# Minibinder variants against heme-degrading monooxygenase IsdG

The target was the heme-degrading monooxygenase IsdG from the Terrabacteria group.

Target sequence: MSVVKINAISVPEGAGPELEKRFAARKHAVDQEPGFEGFQLLRPTAGEDRYFVVTTWASEEDFQRWRDGRMPAAHAAEQGGRPAPVATGADLLEFEVVDLG

Starting binder sequence: SDEEEIDKMLKELVKNLRKSFEEFVDEVYDFFKKNPNASKELFKEFKEYIKKIEDRLEELEKSDEDFFDRFMALMNIFDSYSALYRELYNVKEQ

A model of the two together, with the target as the first chain:
């Protein structure tokens, strides 16, 4: 099952275009990784202030192999709030792609 | 300049990650010290993962690679740390 991973990054005001330029020069850098399916950089326009670095993988295992080869920690989705590191300026959002037919 | 700001942003993200990670490592050791009946094998797994993250973070901190490579390394390290962070919370819930 394909998965989507989003790194949400707080970018200083006015620095977005330079970030975009740096990423544009390297947009194919991940293309050769086993199981890699796509890369997007999303610029915030409304409702969210952070940039999103979006990667799509054929499986969780493909993502983890690229990340570090370790199995992910069990998800505590039933609890209030997300257990996540604080005060880092970054956040990780993780999704499975639902097959809608 | 915008170039200086984006390079500064990356350095600040790395510093923030280091600080957060060190506090988390202290929390892991404290948890297992206060819970001697917790699995010794689980603590060993945490320590091994911590060492991997530490090694990669040290390498990133002294890297002279271009911005994109350092940024992606930062995201990979953060993602690994986030996974371990969630694992500690799951263990605490038991």

Every structure and binding effect described here was computed, and none was measured.

## Helix 3 and its neighbours along the target surface

The first change, D79→A in binder helix 3, was predicted to be helpful. The aspartate had hydrogen-bonded to target N7 while lying against target F63, R67 and L92. Alanine kept only the F63 and R67 contacts, and binder F67 and F71 gained contacts with target F23 and V53, respectively. Burying a carboxylate among partly nonpolar neighbours probably cost more than its hydrogen bond repaid. This variant became the incumbent, the design on which further changes were made.

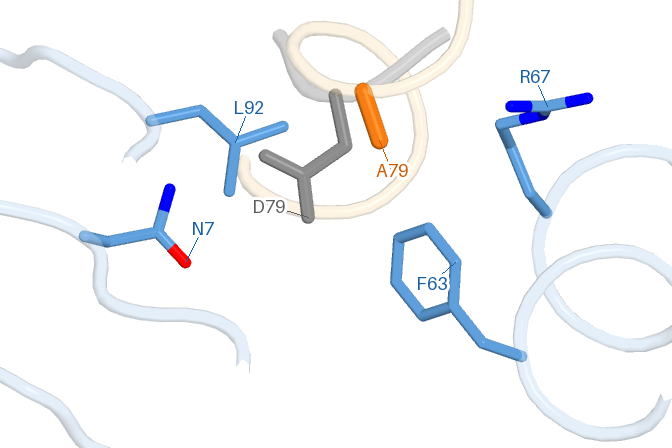
Binder D79→A beside target N7, F63, R67 and L92, with the old side chain in gray, the new one in orange and target residues in blue. Dashes in these pictures mark polar contacts in a single prediction; the description keeps to bonds found in a majority of the models.

Together, R56→W in helix 2 and N76→R in helix 3 left predicted affinity about the same. Tryptophan gave up the arginine's hydrogen bonds to the backbone of target R67 and D68, and rested against D68 instead. Binder R76 preserved the asparagine's bonds to the backbone of target W66 and R67 and added packing against R67. A loss and a gain may have cancelled, or neither may have mattered much. The incumbent stayed.

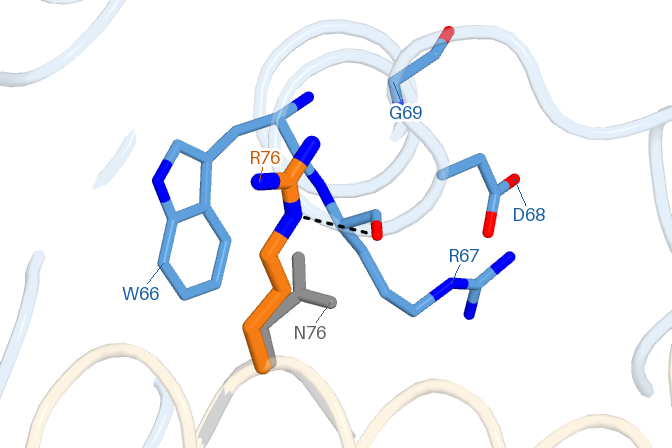
Binder N76→R with target W66, R67, D68 and G69.

With E3→W in helix 1 and Y49→L in helix 2, predicted affinity fell, and the pair was dropped. Tryptophan removed a negative charge near target E18 and reached target R22, but the salt bridge from binder D7 to R22 disappeared. Leucine lost the tyrosine's hydrogen bond to target D68 and its contacts with target A73 and A74, only grazing target R70. Either lost polar link could have contributed, and the variant did not separate them.

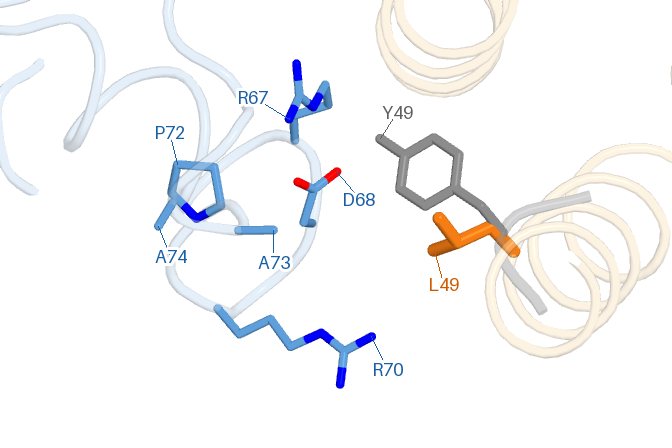
Binder Y49→L near target D68, R70, A73 and A74.

A79→Q in helix 3 was predicted to be harmful. Glutamine recovered the hydrogen bond to target N7 and the contact with target L92 that aspartate had made. However, binder N76 lost its bonds to the backbone of target W66 and R67, and binder S80 traded a bond to the R67 backbone for one to target D68. With both an acid and a neutral amide faring worse than alanine, the site seemed to prefer a small nonpolar side chain. A79 was retained.

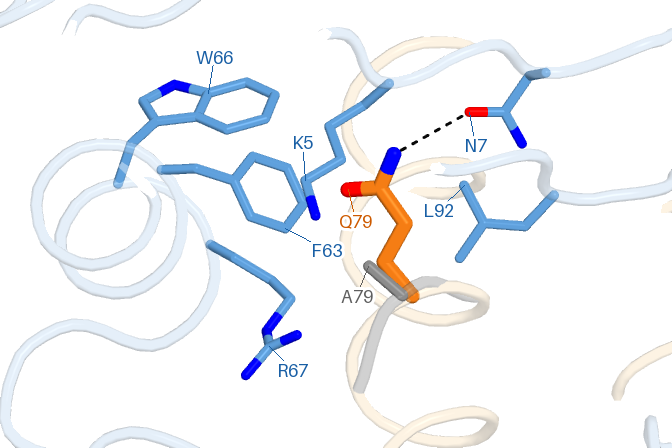
Binder A79→Q among target N7, F63, W66, R67 and L92.

Predicted affinity held steady after F78→H in helix 3. Phenylalanine had spanned target T88, A90, D91 and L92, whereas the smaller, more polar histidine ring met only D91. Elsewhere, binder R56 gained contact with target D68 and binder E87 lost contact with target H75. The contacts did not explain why the reduced coverage was tolerated. The incumbent kept F78.

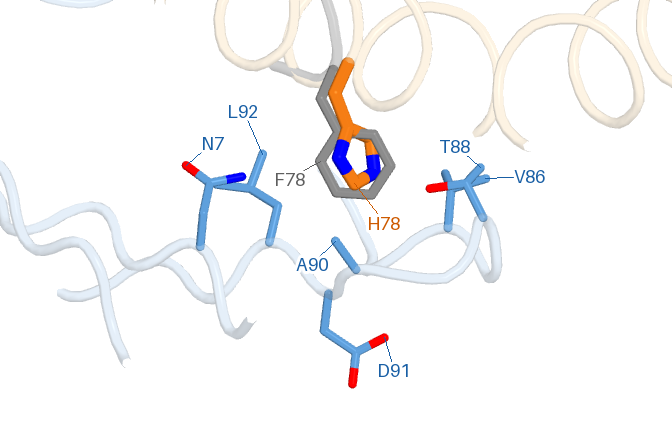
Binder F78→H with target T88, A90, D91 and L92.

## The helical bundle and the interface margins

F46→S in helix 2 made predicted affinity much lower and was rejected. Neither side chain had a consistent contact with the target, yet the binder moved to a different pose. Binder Y49 lost its hydrogen bond to target D68, binder D66 its salt bridge to target R26, and binder F67 its contact with target L19, while new contacts formed with target K27 and I9. The phenylalanine may have supported the helical bundle, so that a small polar replacement disturbed the binding face indirectly.

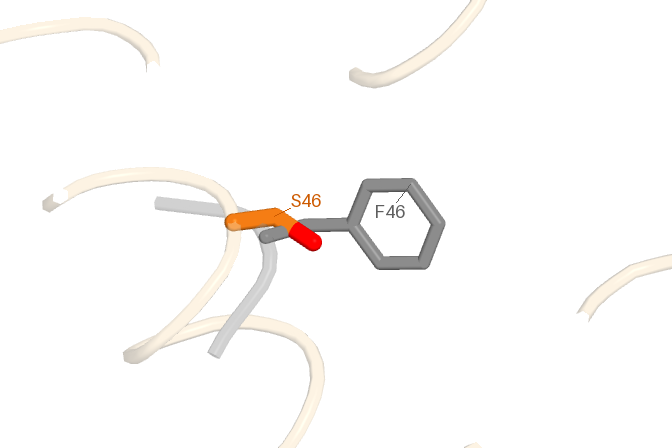
Binder F46→S, with the old binder overlaid on the new pose and no target residue near enough to draw.

The helix 1 change I6→S was predicted to be harmful. Isoleucine had nestled against target A15, E18 and L19. Serine formed hydrogen bonds to target E18 and R22 but no longer reached A15 or L19. Such bonds must compete with water, and they apparently did not make up for the lost hydrophobic packing. I6 stayed in place.

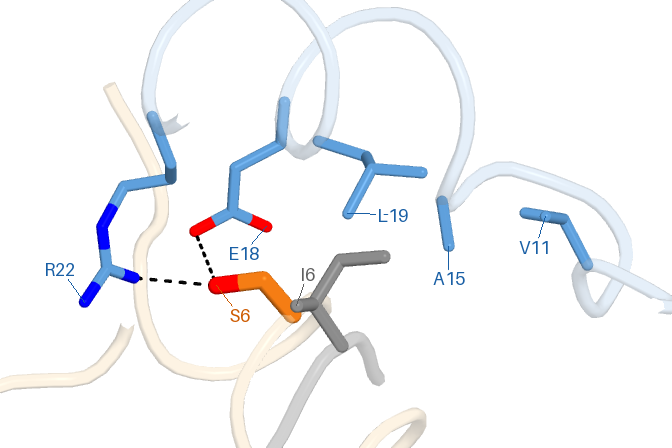
Binder I6→S beside target A15, E18, L19 and R22.

After L84→I in helix 3, predicted affinity fell sharply, and the change was discarded. Leucine had only brushed target H75, but with isoleucine the binder could not be placed reliably on the target. That marginal contact did not explain so large an effect. Isoleucine branches closer to the backbone and may have fitted the helix or bundle less well, though this remained conjecture.

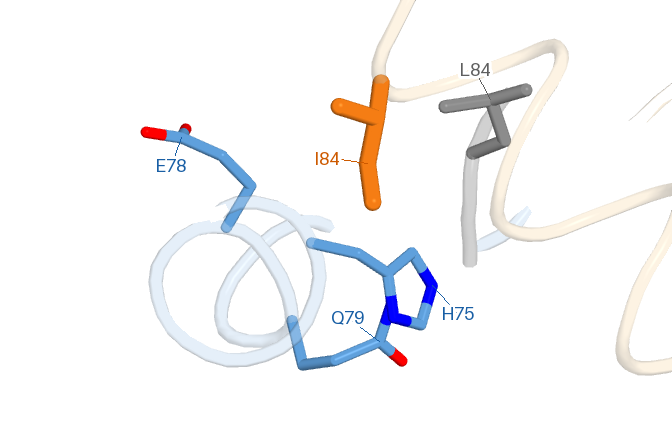
Binder L84→I with target H75, E78 and Q79.

Y85→A, at the next position in helix 3, was predicted to be harmless. Tyrosine had covered target A84 and P85. Alanine still touched P85, and binder E87 picked up a contact with target A77. The large ring therefore seemed dispensable against this part of the target loop. With no predicted gain, the change was not adopted.

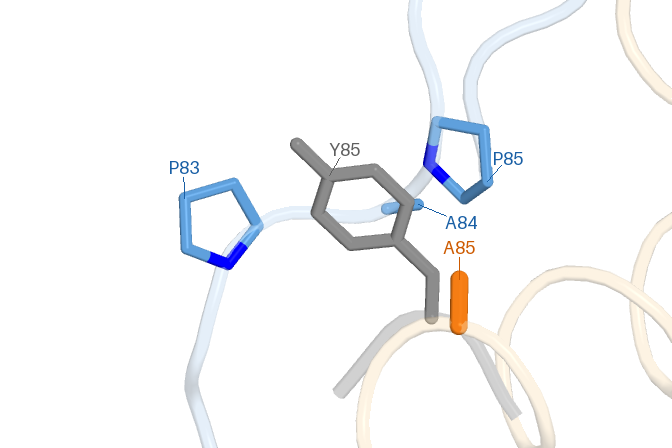
Binder Y85→A next to target P83, A84 and P85.

D7→E in helix 1 made no appreciable difference to predicted affinity. Both acids formed a salt bridge with target R22, suggesting that the flexible arginine could accommodate an extra methylene in its partner. Elsewhere, binder M75 exchanged target V53 for I9, and binder F67 lost contact with target F23. The incumbent kept D7.

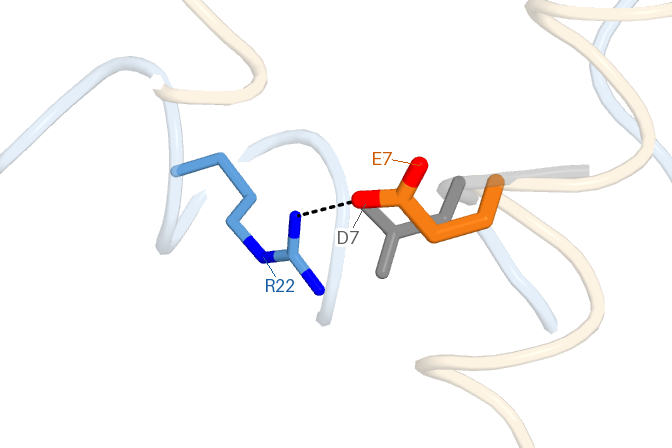
Binder D7→E and target R22.

For the helix 3 pair A83→W and R86→D, predicted affinity was lower. Alanine had scarcely reached target R67, while tryptophan lay against both R67 and target A74. Reversing the charge at binder position 86 removed a like-charge approach to R67 and replaced a salt bridge to target E94 with one to target R82. The new bridge may have been a poorer substitute, or the indole too bulky for its site. Neither change was carried forward.

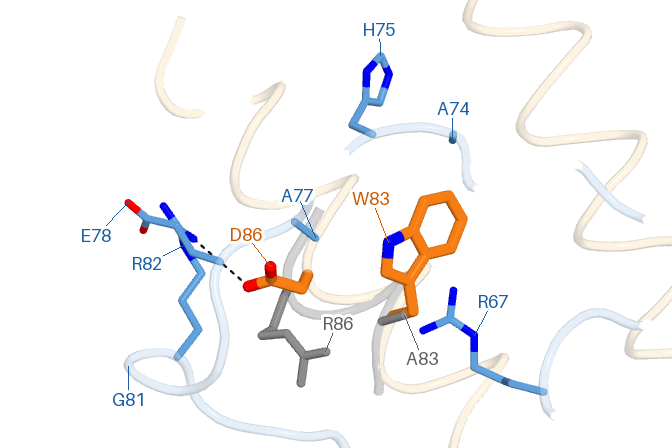
Binder A83→W and R86→D near target R67, A74, H75 and R82.

## The target's W66–M71 stretch and the surface around I9

Y49→D in helix 2 was predicted to be harmless, but offered no advantage and was set aside. Aspartate lost the hydrogen bond to target D68 and the packing against target A73 and A74, leaving a faint contact with target H75. Those tyrosine contacts thus appeared nonessential. This hinted that the earlier E3→W and Y49→L pair had suffered from the tryptophan, although a penalty specific to leucine could not be excluded.

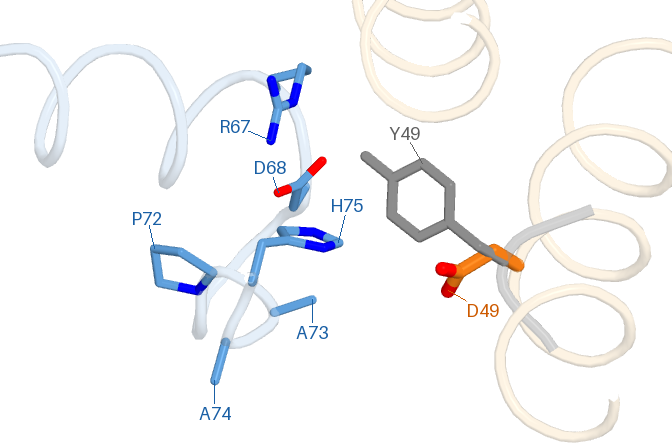
Binder Y49→D with target D68, A73, A74 and H75.

Combining R56→Y in helix 2 with D69→K in helix 3 was predicted to be harmful. Tyrosine lost the hydrogen bonds to the backbone of target R67 and D68, and only skimmed D68 and target M71. Lysine removed a salt bridge to target R26 and put a positive charge in its place. Because an aromatic residue at binder position 56 had been tolerated in another pair, the charge reversal was the likelier cause, but it was not tested alone. The incumbent stood.

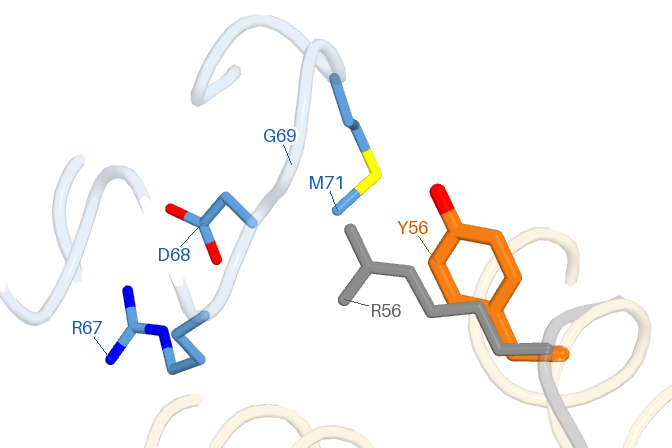
Binder R56→Y beside target R67, D68, G69 and M71.

The variant carrying L13→F in helix 1 and N76→E in helix 3 had lower predicted affinity and was not kept. Phenylalanine extended the leucine's contact with target G89 to target I9 and A90, while binder F78 lost its own contact with A90. Glutamate lay against target W66 and R67 but lacked the asparagine's bonds to their backbone, as expected for a side chain with no donor group. Crowding by the new ring and an acid placed near target D68 were both plausible causes.

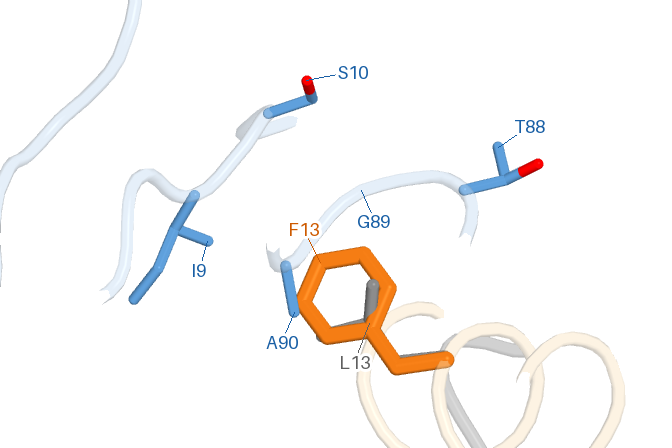
Binder L13→F near target I9, G89 and A90.

With K52→F in helix 2, predicted affinity rose. Lysine had leaned on target M71 alone, whereas phenylalanine met both M71 and target D68. A flat, uncharged ring probably covered this surface better than a flexible charged chain, even though binder N76 lost its hydrogen bond to the backbone of target R67. The variant became the incumbent, now carrying F52 and A79.

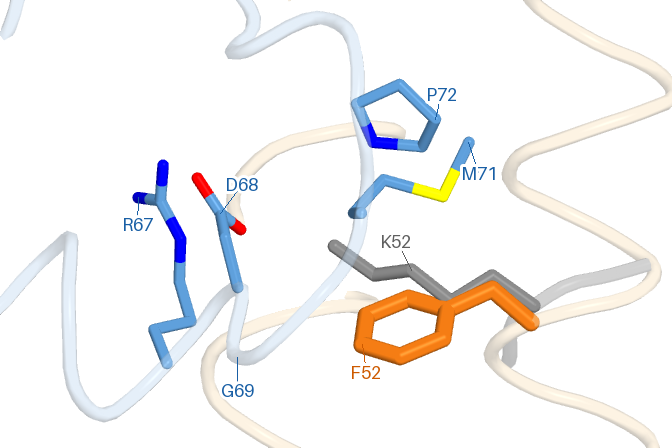
Binder K52→F with target R67, D68, M71 and P72.

L74→W and N76→K, made together in helix 3, were predicted to be helpful. Leucine had made no lasting contact with the target, but the larger tryptophan reached target N7, I9 and A90. Lysine gave up the asparagine's remaining hydrogen bond to the backbone of target W66 and lay along W66 and target R67. Binder S20 also gained a bond to the backbone of target V86, while binder L13 and M75 lost contact with target G89 and I9, respectively.

The indole may have filled unused space over the target's strand, and the positive charge may have suited the vicinity of target D68. Neither change could be credited alone, and both passed into the incumbent.

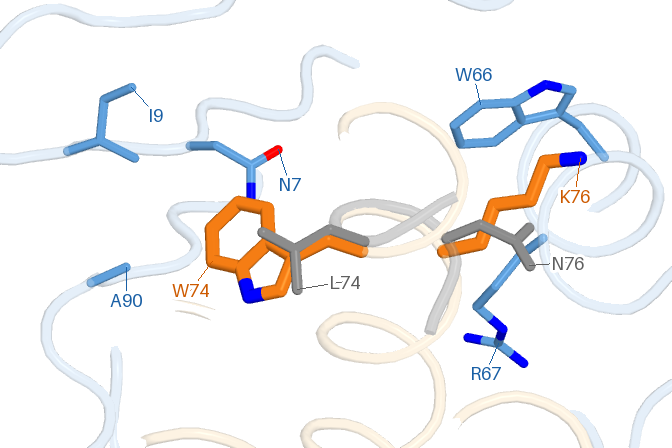
Binder L74→W and N76→K among target N7, I9, W66, R67 and A90.

## The tip of helix 1 beside target E18

E3→R left predicted affinity essentially level. Glutamate had sat close to the like-charged target E18, and its backbone had hydrogen-bonded to target R22. Arginine still touched E18 but lost that bond and approached the positive target K21. One repulsion seemed to have been exchanged for another, and the incumbent kept E3.

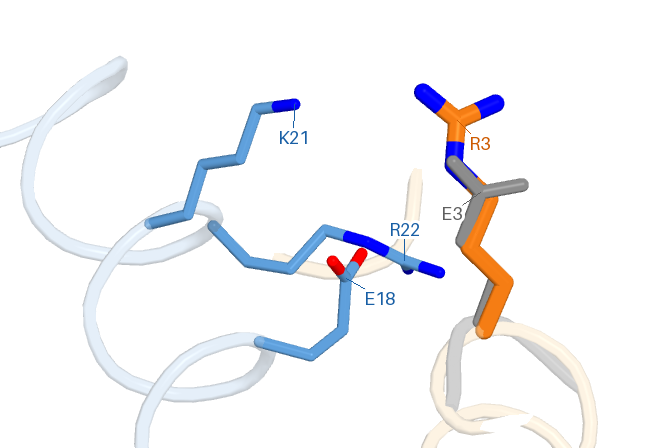
Binder E3→R beside target E18, K21 and R22.

The neighbouring change D2→E was predicted to be harmless. Aspartate had made only glancing contact with target G14, A15 and E18. The longer glutamate settled against A15, and binder R86 gained a contact with target A77. These peripheral additions probably buried too little surface to matter, and the change was not retained.

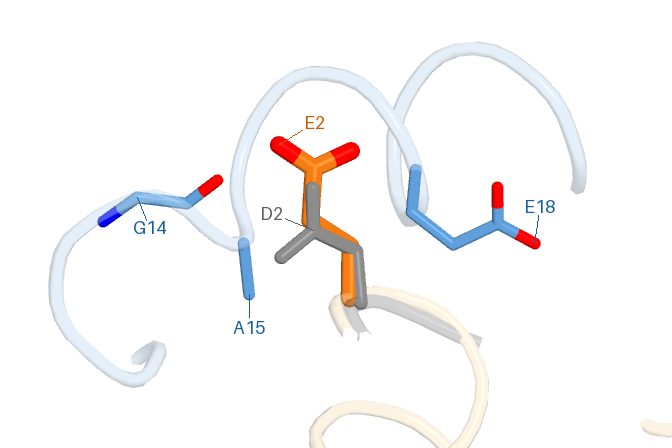
Binder D2→E with target G14, A15 and E18.

## The interface as a whole

The best design carried K52→F, L74→W, N76→K and D79→A. Its predicted affinity was much higher than that of the starting binder, and its interface was modelled with confidence.

Final binder sequence: SDEEEIDKMLKELVKNLRKSFEEFVDEVYDFFKKNPNASKELFKEFKEYIKFIEDRLEELEKSDEDFFDRFMAWMKIFASYSALYRELYNVKEQ

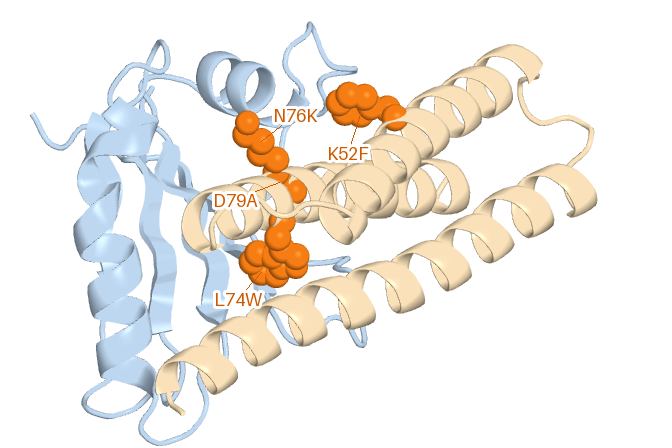
The whole final complex, with the target in pale blue, the binder in pale orange and the side chains that differ from the start as orange spheres.

The predictions favored a largely hydrophobic face on binder helix 3. Binder F67, F68, F71 and M75, which were never varied, covered a target surface that included L19, F23, V53 and W66. Side-chain size had to suit each site: a small alanine at binder position 79 against target F63 and R67, a hydrophobic isoleucine at position 6 against target A15 and L19, and an aromatic ring at position 52 beside target D68. Binder W74, reaching target N7, I9 and A90, was favored in combination with binder K76.

Around this face, the best model retained acids at binder positions 7, 66 and 69 opposite target R22 and R26, and binder R86 opposite target E94. Binder positions 2, 3, 49, 78 and 85 tolerated the single changes tried, and position 7 accepted either acid.

The predictions weighed most heavily against serine at binder position 46 and isoleucine at 84, although the original residues there had little direct contact with the target. They also disfavored polar replacements at positions 6 and 79, even when these added hydrogen bonds. Charge reversals at 69 and 86 and an acid at 76 looked worth avoiding too, though that evidence came only from paired changes.